# Fitting a nanobody to a ribosome hibernation factor

The target was ribosome hibernation promoting factor from Candidatus Accumulibacter, a member of a protein family that helps bacteria keep idle ribosomes dormant. The site lay mostly on helices, where charged side chains surrounded a histidine and a phenylalanine.

Target sequence: MQIFIQTQGFDLSPGLREHVERRIHFALDRASESVRKVSVRLSDVNGPRGGEDKRCRIQLGLPGAADVLIDATELDLYVAIDRAADRAGRTLARQLARQREYRHERPHGADTHAATLGDAAA

Starting nanobody sequence: EVQLVESGGGLVQPGGSLTLSCAASGFTFSSYAMAWYRQAPGKKRELVAGIFRNGWTFYMDSVKGRFTISRDNAKNSVYLQMNSLRAEDTAVYYCARYGPESKSFDEVDHWGQGTLVTVSS

Predicted complex (target, then binder):
Amino acid sequence: MQIFIQTQGFDLSPGLREHVERRIHFALDRASESVRKVSVRLSDVNGPRGGEDKRCRIQLGLPGAADVLIDATELDLYVAIDRAADRAGRTLARQLARQREYRHERPHGADTHAATLGDAAA
Amino acid sequence: EVQLVESGGGLVQPGGSLTLSCAASGFTFSSYAMAWYRQAPGKKRELVAGIFRNGWTFYMDSVKGRFTISRDNAKNSVYLQMNSLRAEDTAVYYCARYGPESKSFDEVDHWGQGTLVTVSS
């Protein structure tokens, strides 16, 4: 499982990189063999009205399955990362549980996207 | 059932070295992320280092370059090699296991009893 981190609007500090890597490993480590690539995009959106302006987007590359896309926006970037990682882990666990129940050969063109923006658990 | 038993603590001079061991039992060790925490007198218990099942490691800033976490799945053990010890490293060190639902370092599933490390001249 390889993790790639990109930032937009600010620098990727060593402390921030470590937080992302820790949180991703917590969310995905138990299923790391099922995840080829993790792409994390962090942005600081300068909203004209304030509010939720820190975004974390996670994309999971799964062998033989459609990518999973998770997006979270919060006031605090670390909270956005935590929420996005938690949802990614839950979504992946649910997909793997379905695959364990059946012998899975990925249907041509199947899309297993299960996560959306707006996790209300904030 | 789940047991984590720390050993290797003791009294050591500043600049010295010490190796902590944690023997795990009652669960499939290779399937869990593990960590070392410490608690100094009057302070909050804090993460020192963590290691995931895929071998990825993490350290708090104050111990980077001095401490090394490792695991041996064949021996069901996690280790903390501590070098260049300082007085501020004096604490009770705890072995920790993260649970299957753990999402952060705050969600330790099981703790060991702790082993005391004293760094004093």

Every structure and binding outcome here was predicted by computation, and none was measured. Each variant was made from the best design so far, called the template. Numbering runs sequentially along each chain, without an antibody scheme.

## The binding loops, CDR2 and CDR3

The first variant changed binder phenylalanine 52 to asparagine, arginine 53 to glutamine and lysine 103 to alanine. In CDR2, Phe52 had rested on target His25, Phe26 and Asp29, while Arg53 formed a salt bridge with target Glu33. In CDR3, Lys103 had paired with target Asp86. Predicted affinity fell, and the binder could not be placed reliably. Losing the ring, either charge or all three may have been responsible.

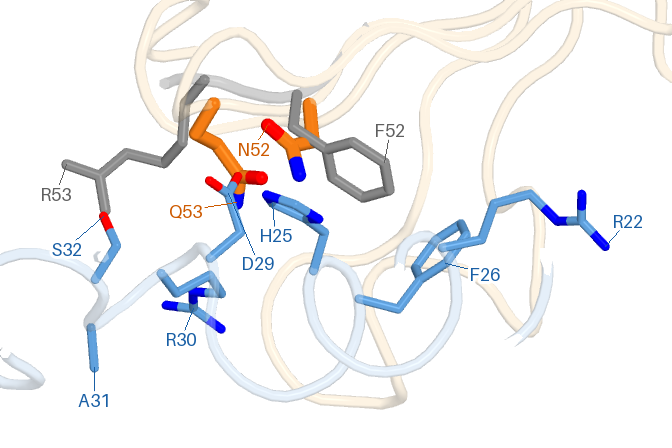
Arginine 53 to glutamine and phenylalanine 52 to asparagine, overlaid on the template's pose, with old side chains gray, new ones orange and target residues, including His25, Phe26 and Asp29, blue. Each close-up shows one of several predicted models, with close polar atoms joined by dashes; only those that persist from model to model count as bonds in the text.

Next came arginine 53 to lysine and tyrosine 59 to lysine. Arg53 had also hydrogen-bonded to the backbone of target Asp29 and Arg30, while Tyr59 grazed target Glu18. Modelled affinity stood about level with that of the template, which was retained. Lys53 kept most of arginine's contacts, including the salt bridge, suggesting that another long, positive side chain could serve. Lys59 found no lasting partner.

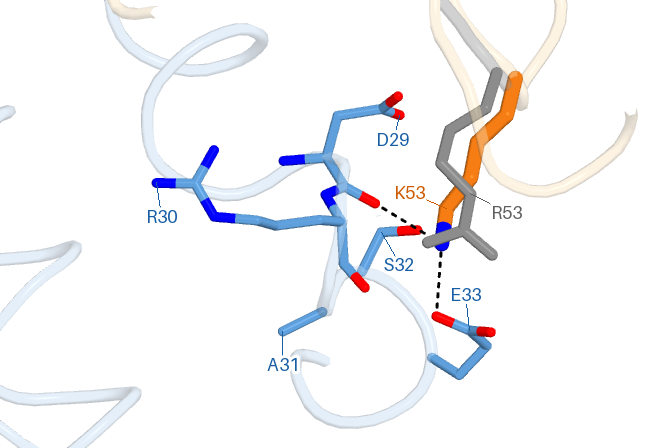
Arginine 53 to lysine, beside target Asp29, Arg30 and Glu33.

Serine 104 to methionine altered a CDR3 residue that only brushed target Phe26. Predicted binding worsened, with no dependable pose. Methionine may have been too long for this spot.

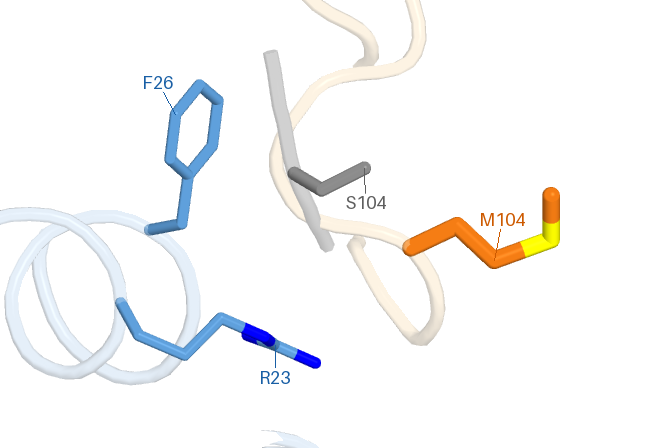
Serine 104 to methionine, overlaid on the template's pose near target Arg23 and Phe26.

Tryptophan 56 to serine replaced a CDR2 ring lying against target Glu21, Arg22 and His25. The complex was predicted to form less readily, and its geometry was uncertain. Serine probably could not cover the surface that the broad indole had buried.

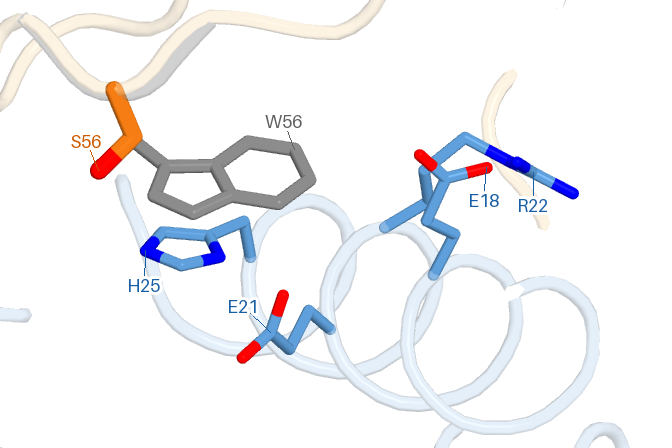
Tryptophan 56 to serine, overlaid on the template's pose near target Glu21, Arg22 and His25.

## Along the target helix bearing Phe26

Phenylalanine 52 to asparagine was then paired with tyrosine 98 to leucine. Both original rings had leaned on target Phe26. Computed affinity was reduced, and no clear pose emerged. Thinner hydrophobic cover over that residue was a plausible cause, although the two effects could not be separated.

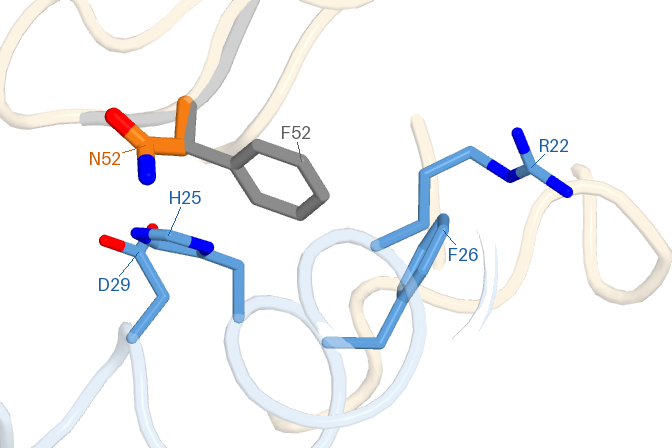
Phenylalanine 52 to asparagine, overlaid on the template's pose near target His25, Phe26 and Asp29.

Another variant combined arginine 53 to tyrosine, phenylalanine 58 to tryptophan and tyrosine 59 to tryptophan. Arg53 had engaged target Asp29, Arg30 and Glu33, Phe58 had met target Arg22, and Tyr59 had skimmed target Glu18. Predicted affinity stood below the template's. The placement was unresolved, leaving lost charge and added bulk as possible reasons.

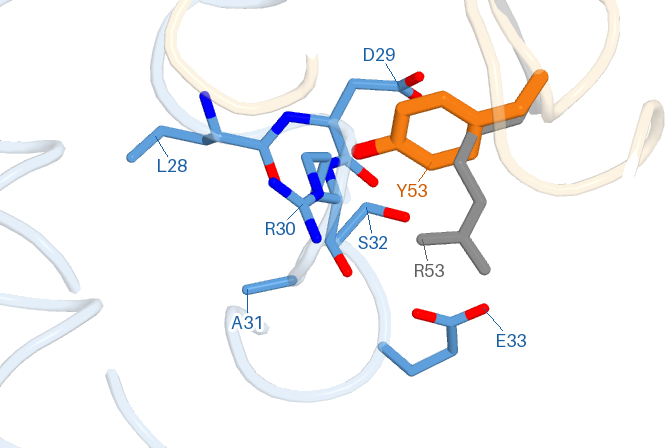
Arginine 53 to tyrosine, overlaid on the template's pose near target Asp29, Arg30 and Glu33.

Phenylalanine 52 to lysine, arginine 53 to serine and asparagine 54 to leucine rewrote the stretch facing target Asp29. Asn54 had made only glancing contact with it and with target Met1, His25 and Ser32. Modelled binding worsened, without a trustworthy structure. Burying a charge where a ring had sat may have contributed.

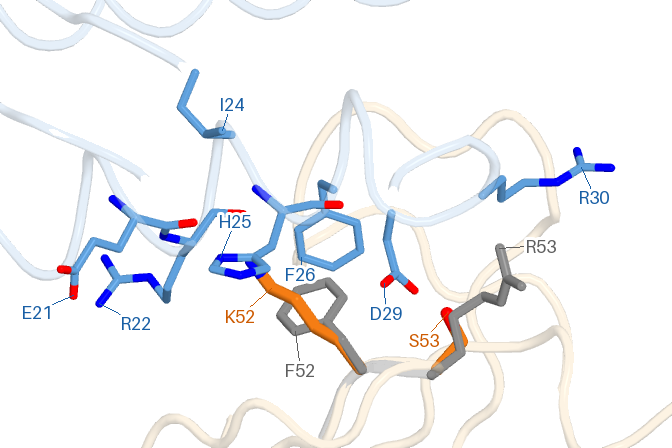
Phenylalanine 52 to lysine and arginine 53 to serine, overlaid on the template's pose near target Phe26, Asp29 and Arg30.

Phenylalanine 58 to serine, tyrosine 98 to leucine and lysine 103 to tyrosine changed the partners of target Arg22, Phe26 and Asp86, respectively. The complex was expected to form less readily. Its new contacts were uncertain, but removing a ring from position 58 and a charge from position 103 could both have been costly.

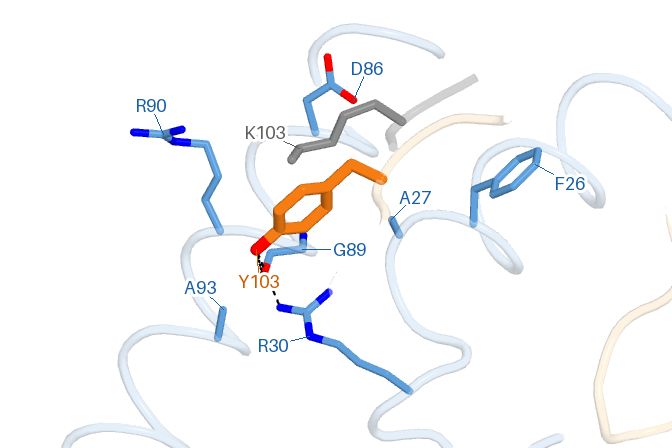
Lysine 103 to tyrosine, beside target Phe26, Asp86 and Arg90.

## The CDR2 turn beside target Asp29

Asparagine 54 to aspartate, at the fringe of target Asp29, came with phenylalanine 58 to serine, over target Arg22. Predicted affinity dropped, and the binder had no convincing placement. Repulsion between the aspartates, lost aromatic packing or both could have explained it.

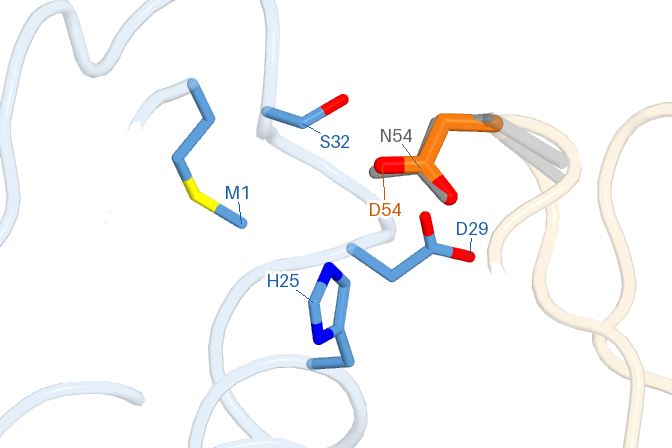
Asparagine 54 to aspartate, overlaid on the template's pose near target His25, Asp29 and Ser32.

Asparagine 54 to threonine changed that loosely engaged residue alone. Computed affinity stood roughly level with the template's, so the template stayed. Thr54 hydrogen-bonded through its backbone to target Asp29, apparently for little net benefit.

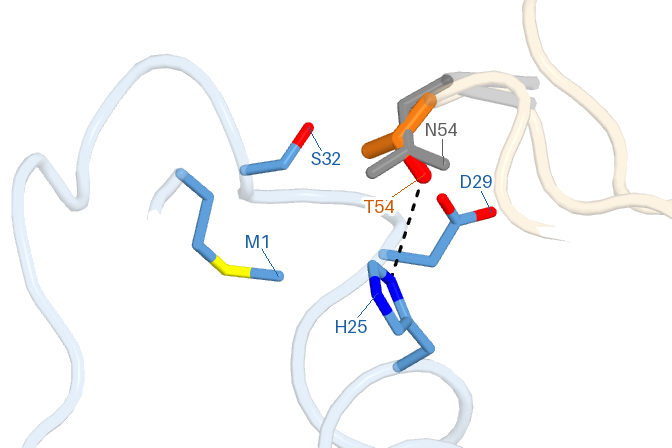
Asparagine 54 to threonine, beside target Met1, His25, Asp29 and Ser32.

Asparagine 54 to glycine removed the same lightly touching side chain altogether. Predicted binding improved, and this variant became the template. Gly54 only grazed target Asp29, so contacts did not explain the gain. Glycine tolerates backbone angles that strain other residues and may have eased the turn.

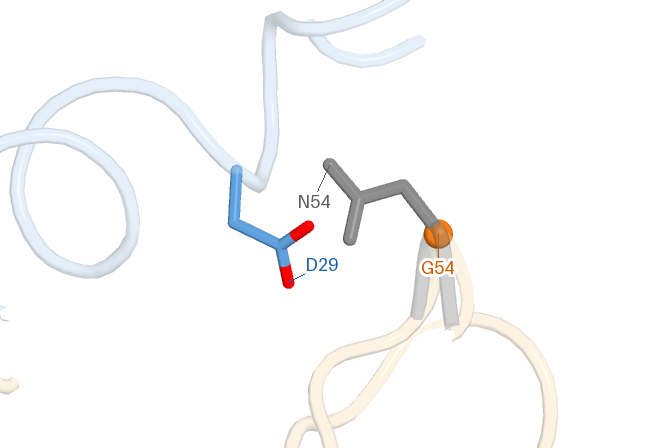
Asparagine 54 to glycine near target Asp29, with the old binder overlaid on the new pose.

## Around target His25, Phe26 and Asp86

With Gly54 in place, phenylalanine 52 to isoleucine and tryptophan 56 to histidine changed two rings that had pressed against target His25. The complex was predicted to form far less readily, with no reliable pose. A smaller ring at position 56 probably buried less surface, and isoleucine's branch near the backbone may have fitted poorly.

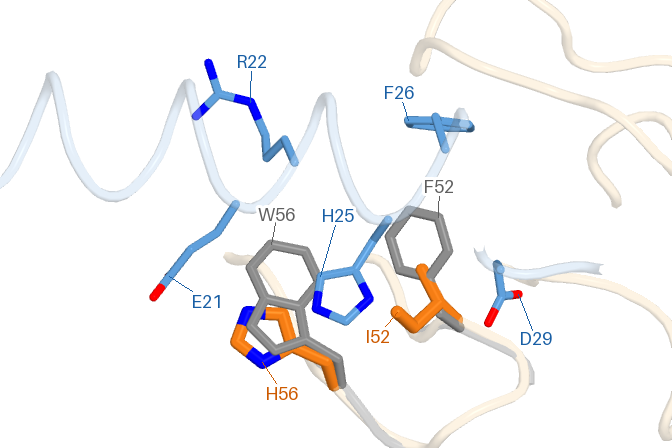
Phenylalanine 52 to isoleucine and tryptophan 56 to histidine, overlaid on the template's pose near target Arg22, His25 and Phe26.

Phenylalanine 58 to serine and tyrosine 98 to leucine returned, now with lysine 103 to arginine. The rings had touched target Arg22 and Phe26, while Lys103 paired with target Asp86 close to target Arg90. Modelled affinity stood below the template's, and the arrangement was unclear. Arginine preserved the charge, so lost packing was one plausible cause.

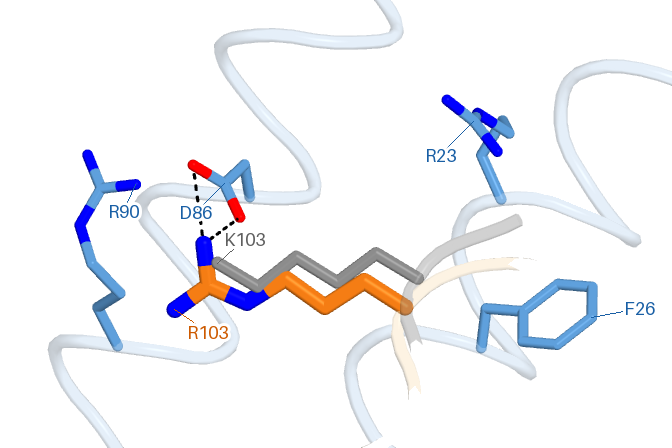
Lysine 103 to arginine, beside target Arg23, Asp86 and Arg90.

Phenylalanine 52 to alanine, serine 102 to phenylalanine and lysine 103 to alanine followed. The first two positions had contacted target Phe26, and the third target Asp86. Predicted binding worsened sharply, and no credible pose was found. The added ring apparently could not offset two shortened side chains, or itself got in the way.

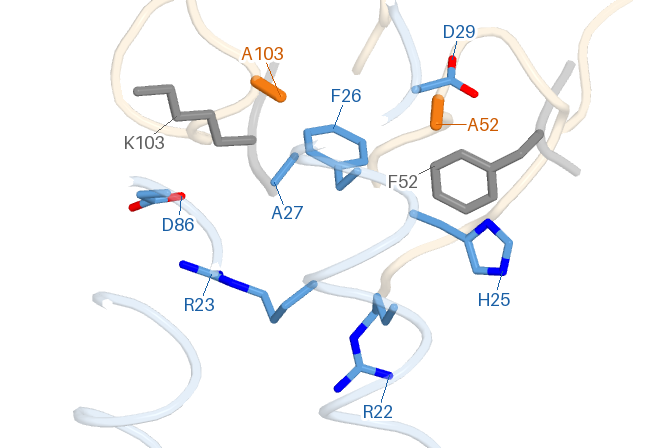
Lysine 103 to alanine and phenylalanine 52 to alanine, beside target His25, Phe26 and Asp86.

Alanine 33 to isoleucine, phenylalanine 52 to leucine and tyrosine 98 to leucine spanned all three loops. Ala33, in CDR1, had scarcely reached target Asp29, while both rings lay on target Phe26. The complex was predicted to form far more readily, and the variant became the template.

All three new side chains met target Phe26, and Leu52 kept the contacts with target His25 and Asp29. Binder Trp56 gained a hydrogen bond to target His25. Binder Arg53 switched its salt bridge from target Glu33 to Asp29, lost its hydrogen bonds to the target backbone and came near the like charge of target Arg30. The three aliphatic residues may have formed a snugger cup around the target's ring, though none could be credited alone. Leu98 had also appeared in variants with weaker predicted binding, so its companions probably mattered.

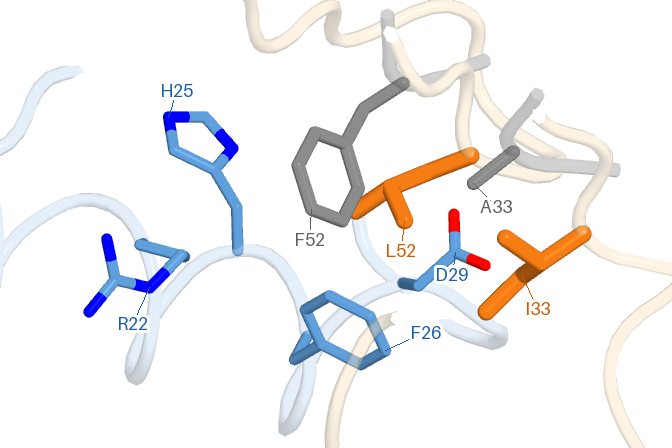
Phenylalanine 52 to leucine and alanine 33 to isoleucine, beside target His25, Phe26 and Asp29.

## The rim and center of the target Phe26 patch

Serine 102 to alanine and serine 104 to asparagine changed two residues that only skimmed target Phe26 in this template. Computed binding was again the test, and the complex was expected to form more readily, making this variant the template. Both residues still touched that ring lightly, and Asn104 also brushed target Arg22. Such faint contacts offered no clear explanation.

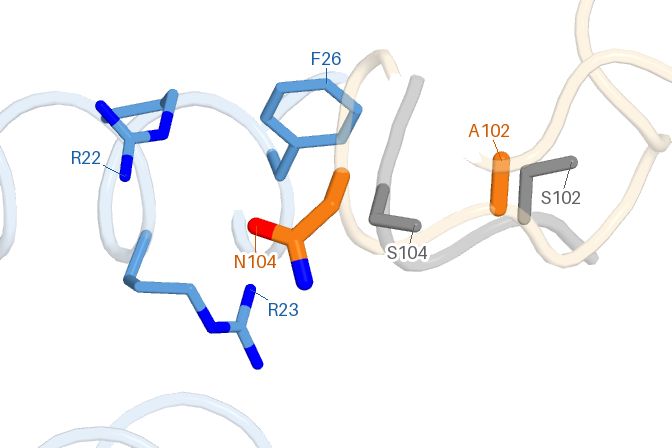
Serine 104 to asparagine and serine 102 to alanine, beside target Arg22, Arg23 and Phe26.

Leucine 52 to asparagine and leucine 98 to isoleucine altered two side chains seated on target Phe26. Predicted affinity was greatly reduced. Ile98 still reached the ring, but Asn52 left it and hydrogen-bonded to target Ser32 and the backbone of target His25. The pose shifted: binder Trp56 moved from target Arg22 toward Ile3, Leu28 and Ser32 and lost its hydrogen bond to target His25. Binder Gly54 lost a backbone bond it had by then formed with target Asp29. The new polar contacts seemed a poor trade for hydrophobic packing.

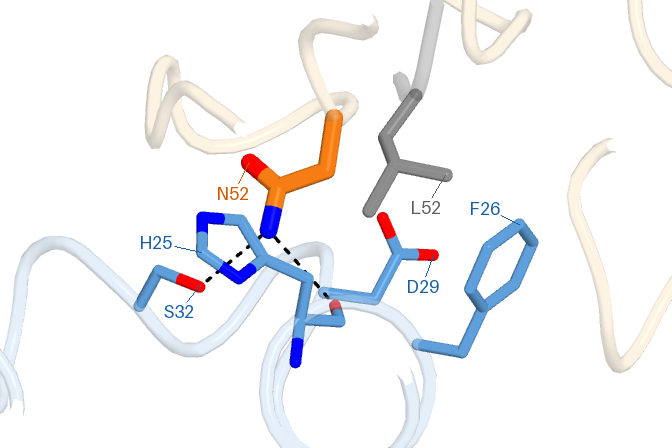
Leucine 52 to asparagine, beside target His25, Phe26, Asp29 and Ser32.

Leucine 52 to tyrosine, glycine 54 to asparagine and leucine 98 to glycine changed the same pair over target Phe26, plus the turn bonded to target Asp29. Modelled affinity stood far below the template's, with the pose undetermined. Tyrosine may have crowded one side of the cup while glycine emptied the other, and Asn54 reversed an earlier favorable replacement.

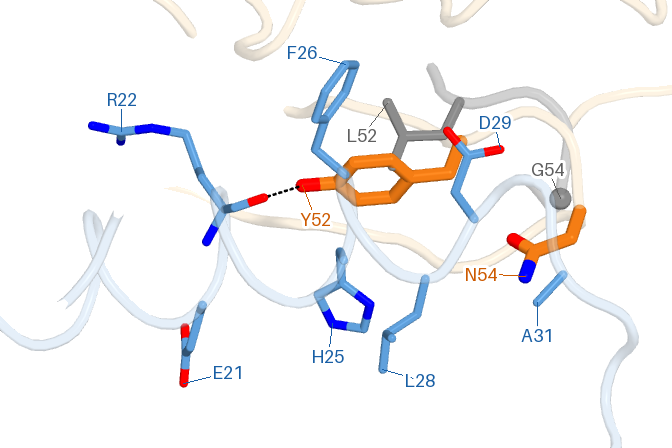
Leucine 52 to tyrosine and glycine 54 to asparagine, beside target His25, Phe26 and Asp29.

## The interface as a whole

The best design carried Ile33, Leu52, Gly54, Leu98, Ala102 and Asn104 in place of the starting residues. Its predicted binding was far better than the start's, although confidence in the modelled interface was only moderate.

Final nanobody sequence: EVQLVESGGGLVQPGGSLTLSCAASGFTFSSYIMAWYRQAPGKKRELVAGILRGGWTFYMDSVKGRFTISRDNAKNSVYLQMNSLRAEDTAVYYCARLGPEAKNFDEVDHWGQGTLVTVSS

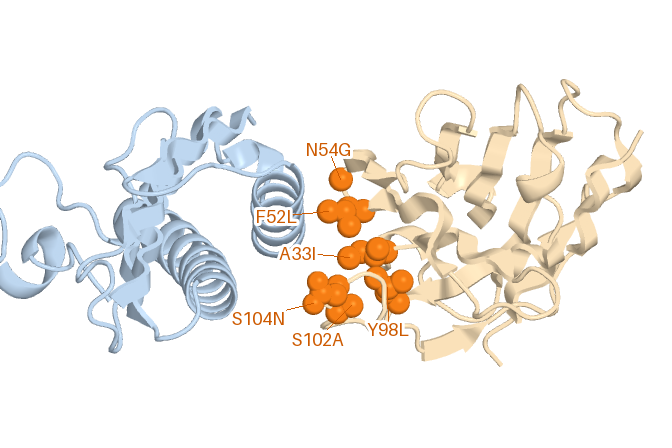
The whole final complex, with the target pale blue, the binder pale orange and side chains that differ from the start as orange spheres.

The predictions favored a binder that surrounded target Phe26 with hydrophobic side chains: aliphatic Ile33, Leu52 and Leu98 as a set, alongside Phe105. They favored keeping aromatic Trp56 against target Arg22 and His25, and probably Phe58, which ended up against target Glu18. Positive side chains at binder positions 53 and 103 complemented target Asp29 and Asp86. Glycine suited the turn at 54, and Ala102 with Asn104 suited the rim.

The predictions argued against serine at 56 and methionine at 104, each tested alone. Every variant with a polar or tiny residue at 52, serine at 58 or no positive charge at 103 also had weaker predicted binding, although those replacements always came with others.